How does a binder grip a surface made largely of short side chains and backbone? This site on an SH3 domain-containing protein from Micrococcales combines strands rich in glycine, alanine, valine and threonine with a few aromatic and charged residues. Any polar group buried against it gives up water and needs a new partner.

Target: MRAQLTADHEVPDRAPLTVRPGDPVTVGDRDTEWPAFVFITAVNGCGWVPARHVDIDGAAGIVRTGYDTTELAARAGDVVELVAEDVESGWSWCRDAAGREGWVPNRVLARD

Starting nanobody: QVQLVESGGGLVQAGGSLRLSCAASGYFNSNTAFGWFRQAPGKEREGVAAMTVSSDIPLYADSVKGRFTISRDKGKNTVYLQMDSLKPEDTATYYCAATDPDGRRGQFYQWGQGTQVTVSS

Here is the predicted structure of the unmutated complex.
């Protein structure tokens, strides 16, 4: 399925975080802009992951489902392939013409 | 912003111990995580231990579990790394690091200058 960006999506200059099932984490607050996301800290970094990906017990957590925080930079007017839509998080995993992949907010995607 | 100053490095014999300190000042909050990283010559920087301000739950790399202990003195805003049973493979520059207190960054972004740990055989 294809979509076109209605606004630029810029990616902050930071390394993405990848977590795997079984990884221990500490669990922080829910994101105010993206309520499906919770802040986690792992030994090698930190980031925002969907809360449903983590088995949460207070401030402790274990990753249940792997997650890659990589975002796809793109400009208004760019056409991307929608590989997977995550309605709960409000993001879609997209692939551009160069074969690069990453999350793009649904609010900047116009689809059929 | 948080500022970080490490101390406590040095030369030690295999099997010995060192305690690293990281004095933190400036702005941080309950979402901030402090971590220790290390980098040996010719190797990528790797995470060693981490702990958030909001919890006392330590996280460790597999290579140091049972030998290293991260802790925090909340009254002095100091993070420690107690390193016991040191091996020559632990030789590296050790860095204290902190995450963005506002939670917008995906990784550790503030770093100290580093302190050298050398473990002789």
């Amino acid at each position: 399925m294809r979509a076109q960006l209605t606004a630029d999506h810029e990616v902050p200059d930071r390394a993405p975080l990848t977590v795997r099932p079984g990884d221990p984490v500490t669990v922080g607050d829910r994101d105010t802009e993206w309520p499906a996301f919770v802040f986690i800290t792992a030994v090698n970094g930190c980031g925002w992951v969907p809360a449903r990906h983590v088995d949460i017990d207070g401030a402790a957590g274990i990753v249940r489902t792997g997650y890659d925080t990589t975002e796809l930079a793109a400009r208004a007017g760019d056409v991307v392939e929608l590989v997977a839509e995550d309605v709960e998080s409000g993001w879609s995993w997209c692939r551009d013409a160069a074969g690069r992949e990453g999350w793009v907010p649904n609010r900047v995607l116009a689809r059929d | 912003q948080v500022q970080l100053v490490e101390s406590g490095g040095g030369l030690v014999q295999a099997g010995g111990s060192l305690r690293l300190s990281c004095a933190a000042s400036g702005y941080f909050n309950s979402n901030t995580a402090f971590g220790w990283f290390r980098q040996a010559p010719g190797k990528e920087r790797e995470g060693v231990a981490a702990m958030t301000v909001s919890s006392d739950i330590p996280l460790y790399a597999d290579s140091v579990k049972g030998r290293f202990t991260i802790s925090r003195d909340k009254g002095k805003n100091t993070v420690y790394l107690q390193m016991d049973s040191l091996k020559p493979e632990d030789t590296a520059t050790y860095y204290c690091a902190a995450t963005d207190p506002d939670g917008r960054r995906g990784q550790f972004y503030q770093w100290g200058q580093g302190t050298q740990v050398t473990v002789s055989s």

Numbering is sequential along each chain, not an antibody scheme, and every edit is to the binder. All structures and binding outcomes here are computed from a model of the interface, not measured.

## Position 104

What does p.Arg104Leu do in CDR3? Predicted binding is about the same. Arginine only grazes the target's Arg14 and Trp48. The leucine's backbone hydrogen-bonds to Trp48, but binder Gly106 loses its backbone bond with target Cys46. These changes may cancel, and the starting design remains the current lead.

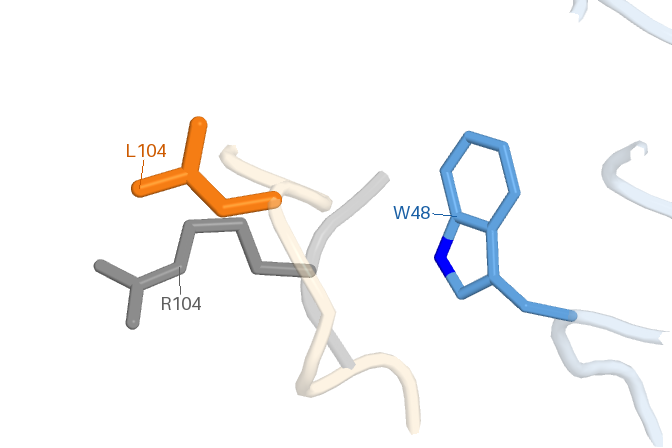
p.Arg104Leu beside target Trp48, with the old side chain gray, the new one orange and target residues blue. In every panel, a dashed line is a polar contact in that particular model; a bond that most other predictions lack is treated as absent in the text.

## Position 59

Can CDR2 take p.Leu59Asn? The variant is predicted to bind far worse. Leucine lies across the target's Pro24, Val25, Thr26, Thr41 and Ala42, while the variant cannot be placed reliably. A polar amide probably suits this largely nonpolar patch poorly.

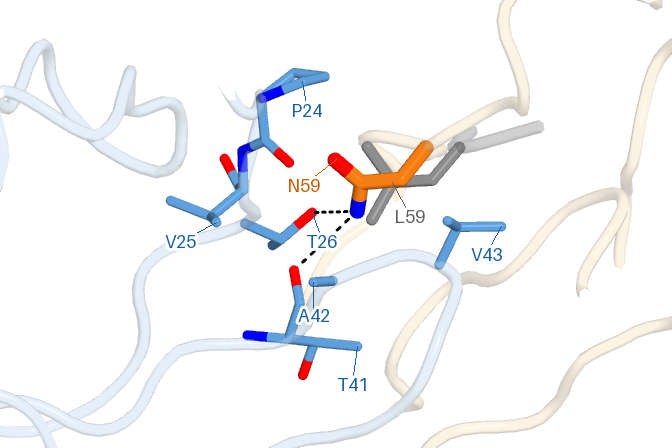
p.Leu59Asn near target Pro24, Val25, Thr26, Thr41 and Ala42.

## Position 106

How does p.Gly106Asp fare in CDR3? Little change in binding is expected. Glycine's backbone bond with target Cys46 gives way to packing and a salt bridge with target Arg14. The trade appears even, and the edit is not kept.

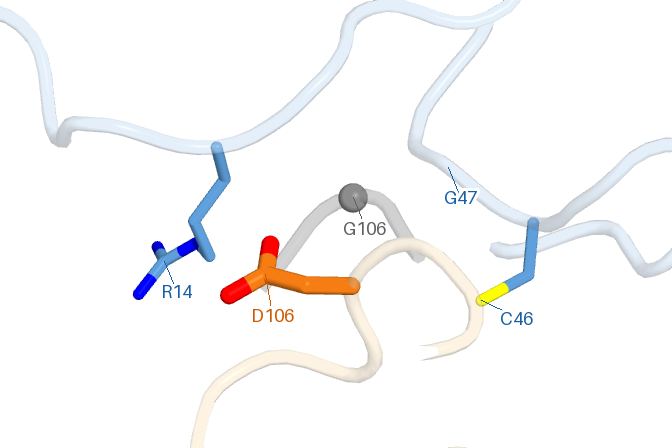
p.Gly106Asp with target Arg14, Cys46 and Gly47.

## Position 107

What follows from p.Gln107Met, next door? The variant is predicted to bind about as well as the current lead, which stays. Both side chains rest on the target's Arg14 and Ala15. Methionine lacks glutamine's hydrogen bond to the Ala15 backbone but reaches target Pro16, which may compensate.

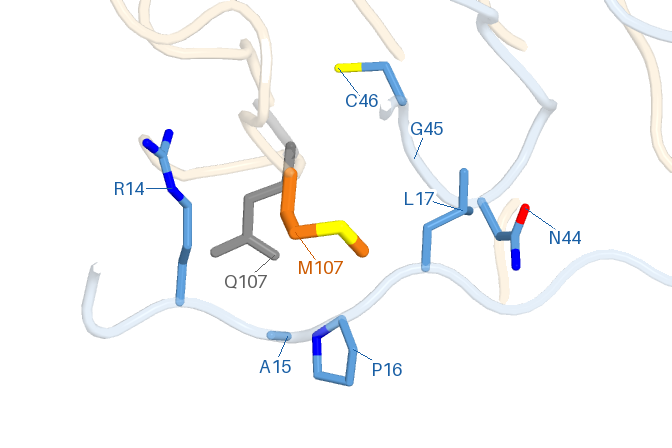
p.Gln107Met beside target Arg14, Ala15 and Pro16.

## Position 33

What happens with p.Ala33Asp in CDR1? A weaker binder is expected. Alanine's methyl group sits against target Thr41, and aspartate yields no dependable model of the complex. A larger, charged group may be hard to accommodate there.

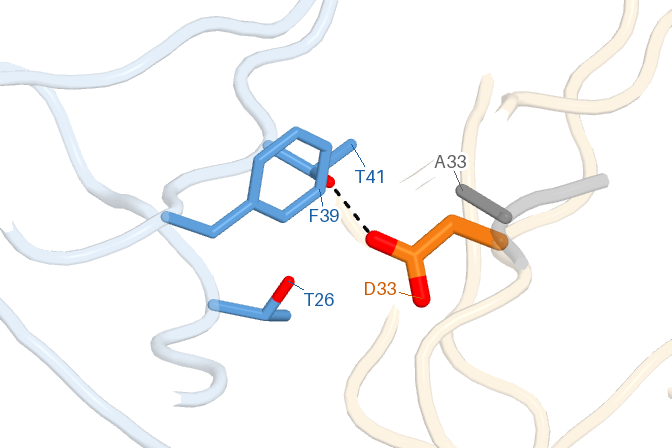
p.Ala33Asp near target Thr26, Phe39 and Thr41.

## Position 52

Does p.Thr52Ser matter in CDR2? Predicted binding hardly moves, so the edit is set aside. Threonine presses on target Thr41, whereas serine only brushes it and Thr26. Binder Gln107 meanwhile picks up the target's Pro16 and Leu17, possibly offsetting the lost methyl group.

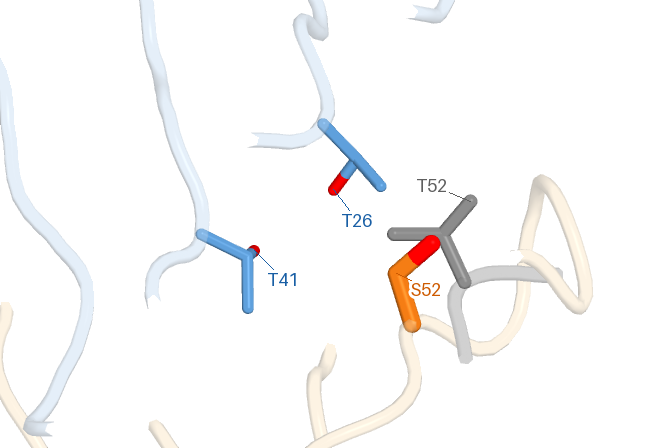
p.Thr52Ser with target Thr26 and Thr41.

## Positions 55 and 106

What about p.Ser55Gly/p.Gly106Asp? The pair is predicted to bind worse. In the current lead, CDR2's Ser55 skims target Thr26 and Gly106 bonds with target Cys46; the variant's placement is uncertain. Since p.Gly106Asp alone was neutral, suspicion falls on the combination or on glycine at 55, which might loosen CDR2.

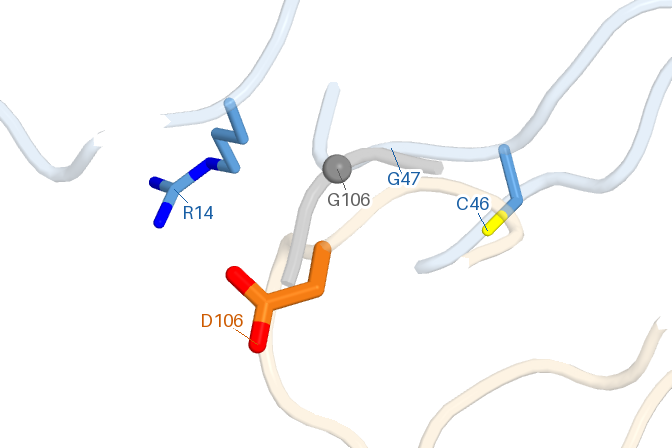
p.Gly106Asp near target Arg14, Cys46 and Gly47, with the variant laid onto the earlier design's pose.

## Position 108

What does p.Phe108Tyr bring to CDR3? This variant is expected to be a stronger binder and becomes the current lead. Phenylalanine covers the target's Asn44 and Gly45, and tyrosine retains only Gly45. A ring can lie close over a glycine, but the contacts do not explain why the added hydroxyl helps.

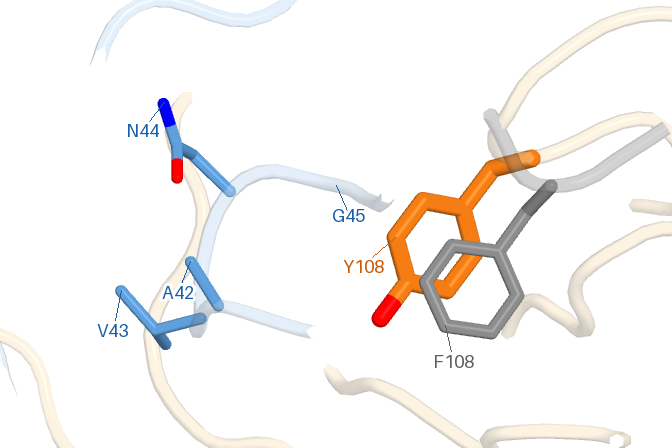
p.Phe108Tyr beside target Asn44 and Gly45.

## Position 99

How does CDR3 respond to p.Thr99Asn? The variant is predicted to bind better, and the edit joins Tyr108 in the current lead. Threonine and asparagine both sit against target Cys46, so the contacts leave this gain unexplained.

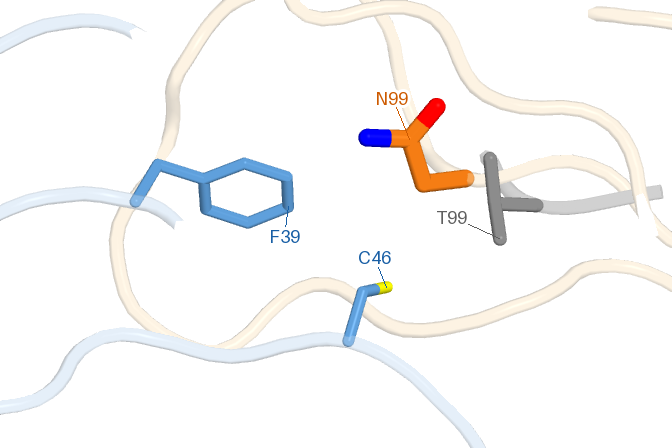
p.Thr99Asn with target Phe39 and Cys46.

## Position 109

What is the effect of p.Tyr109Asp in CDR3? The variant is expected to be a weaker binder. In the current lead, tyrosine lies on the target's Gly45 and Cys46. Aspartate instead forms a salt bridge with target Arg14, and binder Asn31 gains contact with target Trp48. An ion pair, which must compete with water, apparently cannot repay the lost ring packing.

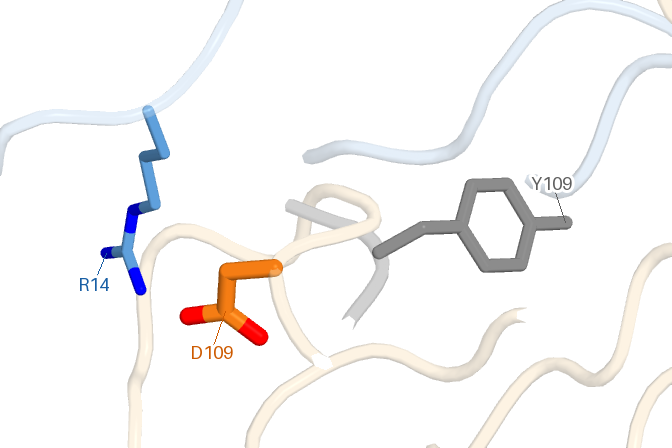
p.Tyr109Asp and target Arg14, with the old binder laid onto the new pose.

## Position 57

Where does p.Ile57Phe leave CDR2? The variant is predicted to bind worse. Isoleucine meets the target's Thr26, Ala59 and Ala60, but phenylalanine misses Ala59. Both are hydrophobic, so shape is the likely difference: a branched chain may fit these small residues better than a flat ring.

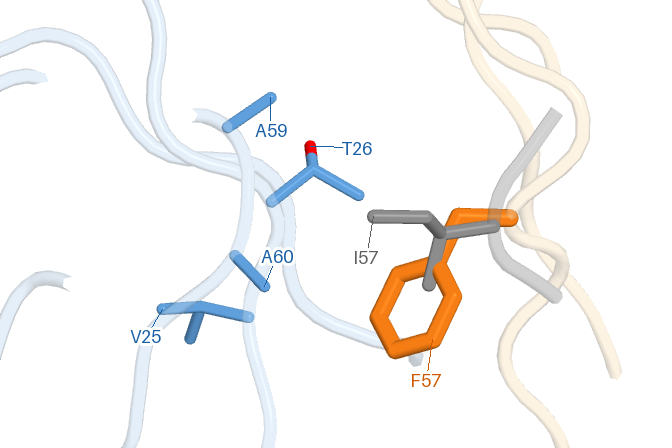
p.Ile57Phe near target Thr26, Ala59 and Ala60.

## Positions 55 and 59

What comes of p.Ser55Asn/p.Leu59Arg in CDR2? A much weaker binder is expected. Ser55 has only glancing contact with the target's Thr26 and Ala59, while Leu59 covers target Pro24, Val25, Thr26 and Ala42. No trustworthy arrangement emerges for the variant. Placing a charge on that patch is a plausible cause, echoing p.Leu59Asn, though the two edits are not separated.

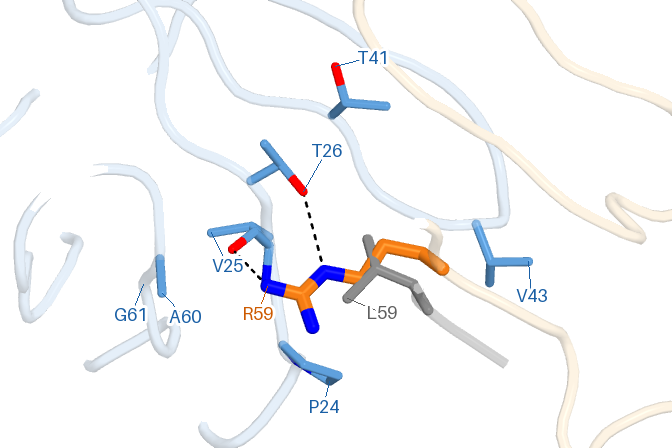
p.Leu59Arg near target Pro24, Val25, Thr26 and Thr41.

## Positions 52 and 107

How does p.Thr52Ile/p.Gln107Asn compare? It is predicted to bind far better, and both edits enter the current lead. Thr52 lay on the target's Thr26 and Thr41, whereas isoleucine meets target Phe39, a natural partner for a hydrocarbon side chain.

Gln107 had only slight contact with the target's Arg14 and Cys46 in the preceding lead. Asparagine hydrogen-bonds to the backbone of target Ala15, Pro16 and Cys46, nestles against Gly45 and Cys46, and pairs its own backbone with Cys46. The shorter amide seems well placed to link the target's loop and strand, but neither edit is tested alone, so the credit belongs to the pair.

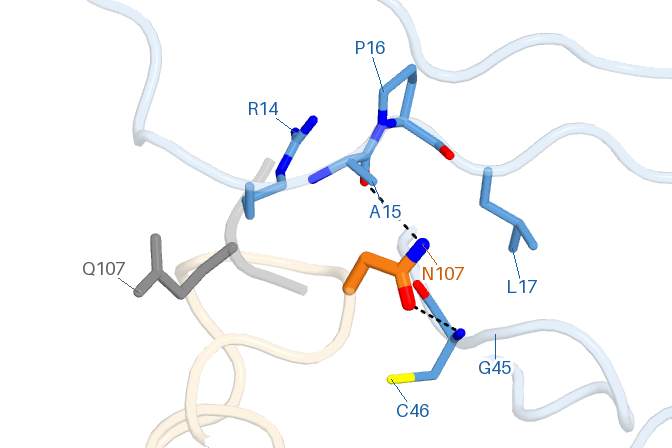
p.Gln107Asn with target Ala15, Pro16, Gly45 and Cys46, with the old binder laid onto the new pose.

## Position 33 again

What does p.Ala33Arg do? The variant is predicted to bind far worse. Alanine now fits against the target's Thr41 and Cys46, and with arginine the model finds no convincing fit. Both charges have fared poorly here, suggesting a snug spot that favors a small, uncharged residue.

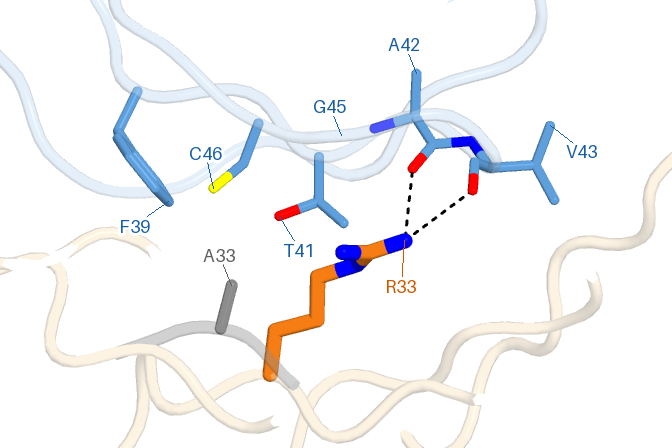
p.Ala33Arg near target Phe39, Thr41 and Cys46.

## Position 106 again

How is p.Gly106Val received? Expect a weaker binder. Glycine lightly touches the target's Arg14, Phe39, Cys46, Gly47 and Trp48. Valine leans on Arg14, and binder Asn107 loses its backbone pairing with Cys46. Aspartate was tolerated in the starting design, so glycine is not always required; valine's branching may disturb the loop as it now lies.

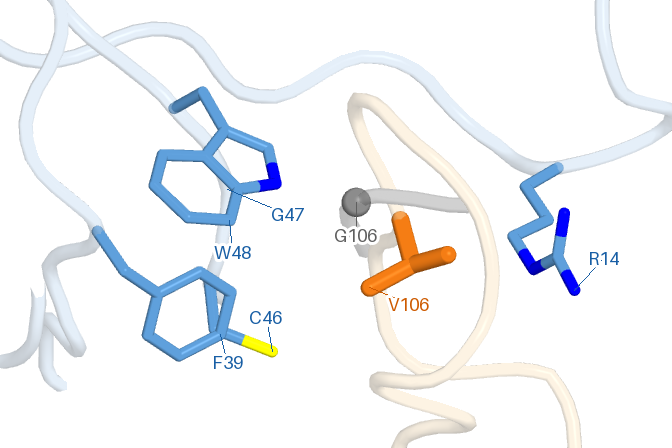
p.Gly106Val among target Arg14, Phe39, Cys46, Gly47 and Trp48.

## Positions 55 and 107

What results from p.Ser55Ile/p.Asn107His? The variant is expected to be a far weaker binder. Isoleucine turns serine's faint contact with target Ala59 into packing on Ala59 and Thr26. Histidine rests on the target's Cys46 and Gly47 without any of asparagine's hydrogen bonds, and binder Tyr108 leaves target Gly45 and Cys46.

Binder Ile52 gains target Thr41, and binder Arg105 gains target Phe37 and Trp91. This added packing seems a poor exchange for the hydrogen bonds, although neither edit can be blamed alone.

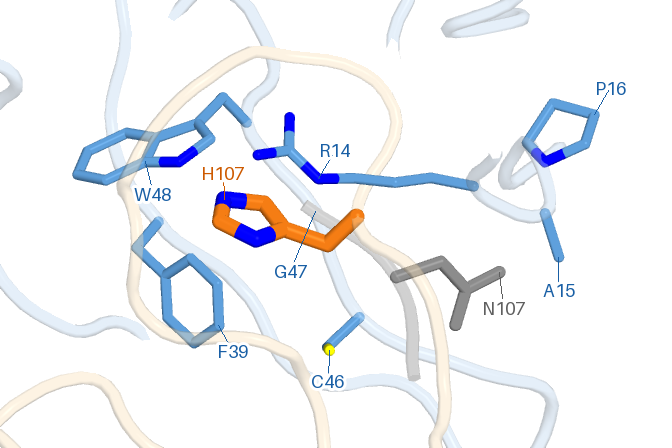
p.Asn107His near target Ala15, Pro16, Cys46 and Gly47.

## Positions 103 and 108

How does p.Gly103Val/p.Tyr108Thr fare in CDR3? The pair is predicted to bind worse. Gly103 has no consistent partner, while valine reaches target Arg14. Threonine replaces tyrosine's packing on target Gly45 and Cys46 with a backbone bond to Cys46, and binder Tyr109 takes over that packing.

Binder Arg105 gains a hydrogen bond to the backbone of target Glu10, but binder Asn107 loses its bond to target Pro16 and its backbone pairing with Cys46. The loop appears to shift unfavorably, and either edit could be responsible.

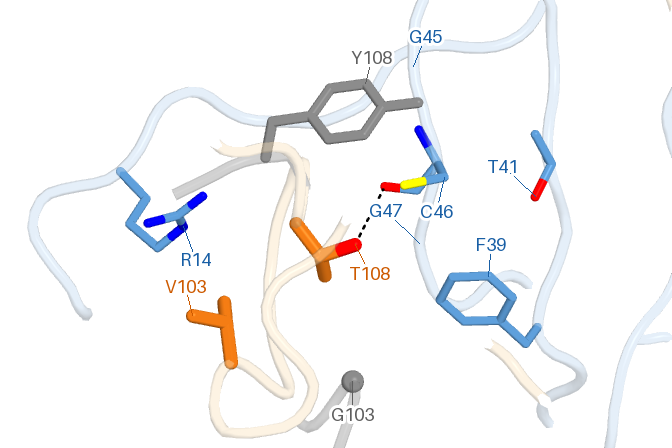
p.Gly103Val/p.Tyr108Thr with target Arg14, Gly45 and Cys46.

## What this target wants

The best design carries p.Thr52Ile/p.Thr99Asn/p.Gln107Asn/p.Phe108Tyr. It is predicted to bind far better than the start, with a confidently modelled interface.

Final nanobody: QVQLVESGGGLVQAGGSLRLSCAASGYFNSNTAFGWFRQAPGKEREGVAAMIVSSDIPLYADSVKGRFTISRDKGKNTVYLQMDSLKPEDTATYYCAANDPDGRRGNYYQWGQGTQVTVSS

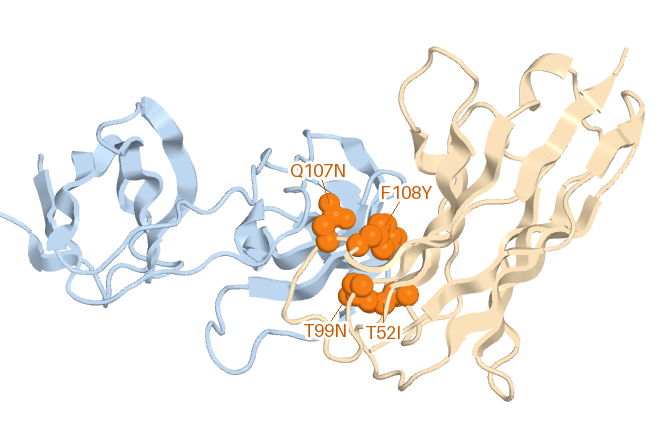
The final complex, with the target pale blue, the binder pale orange and side chains that differ from the start as orange spheres.

The predictions favor aliphatic side chains in CDR2: Leu59 over the target's Pro24, Val25, Thr26 and Ala42, and Ile57 against target Thr26 and Ala59. Ile52 on target Phe39 is favored together with Asn107, which bonds to the backbone of target Ala15, Pro16 and Cys46.

Around the target's Gly45 and Cys46, they favor tyrosine at binder position 108, asparagine at 99 and a small alanine at 33. Binder Ser30 and Asn31 hydrogen-bond to target Asp29, and framework Phe37 meets target Asn44, though no variant tests these three.

The predictions argue against polar replacements at 59, charges at 33, phenylalanine at 57, aspartate at 109 and changes that disrupt Asn107's bonds. Replacing Ser55 accompanies only losses, but is never tried alone. Neither salt bridge to target Arg14 improves predicted binding; close packing and hydrogen bonds to the target's backbone look more rewarding.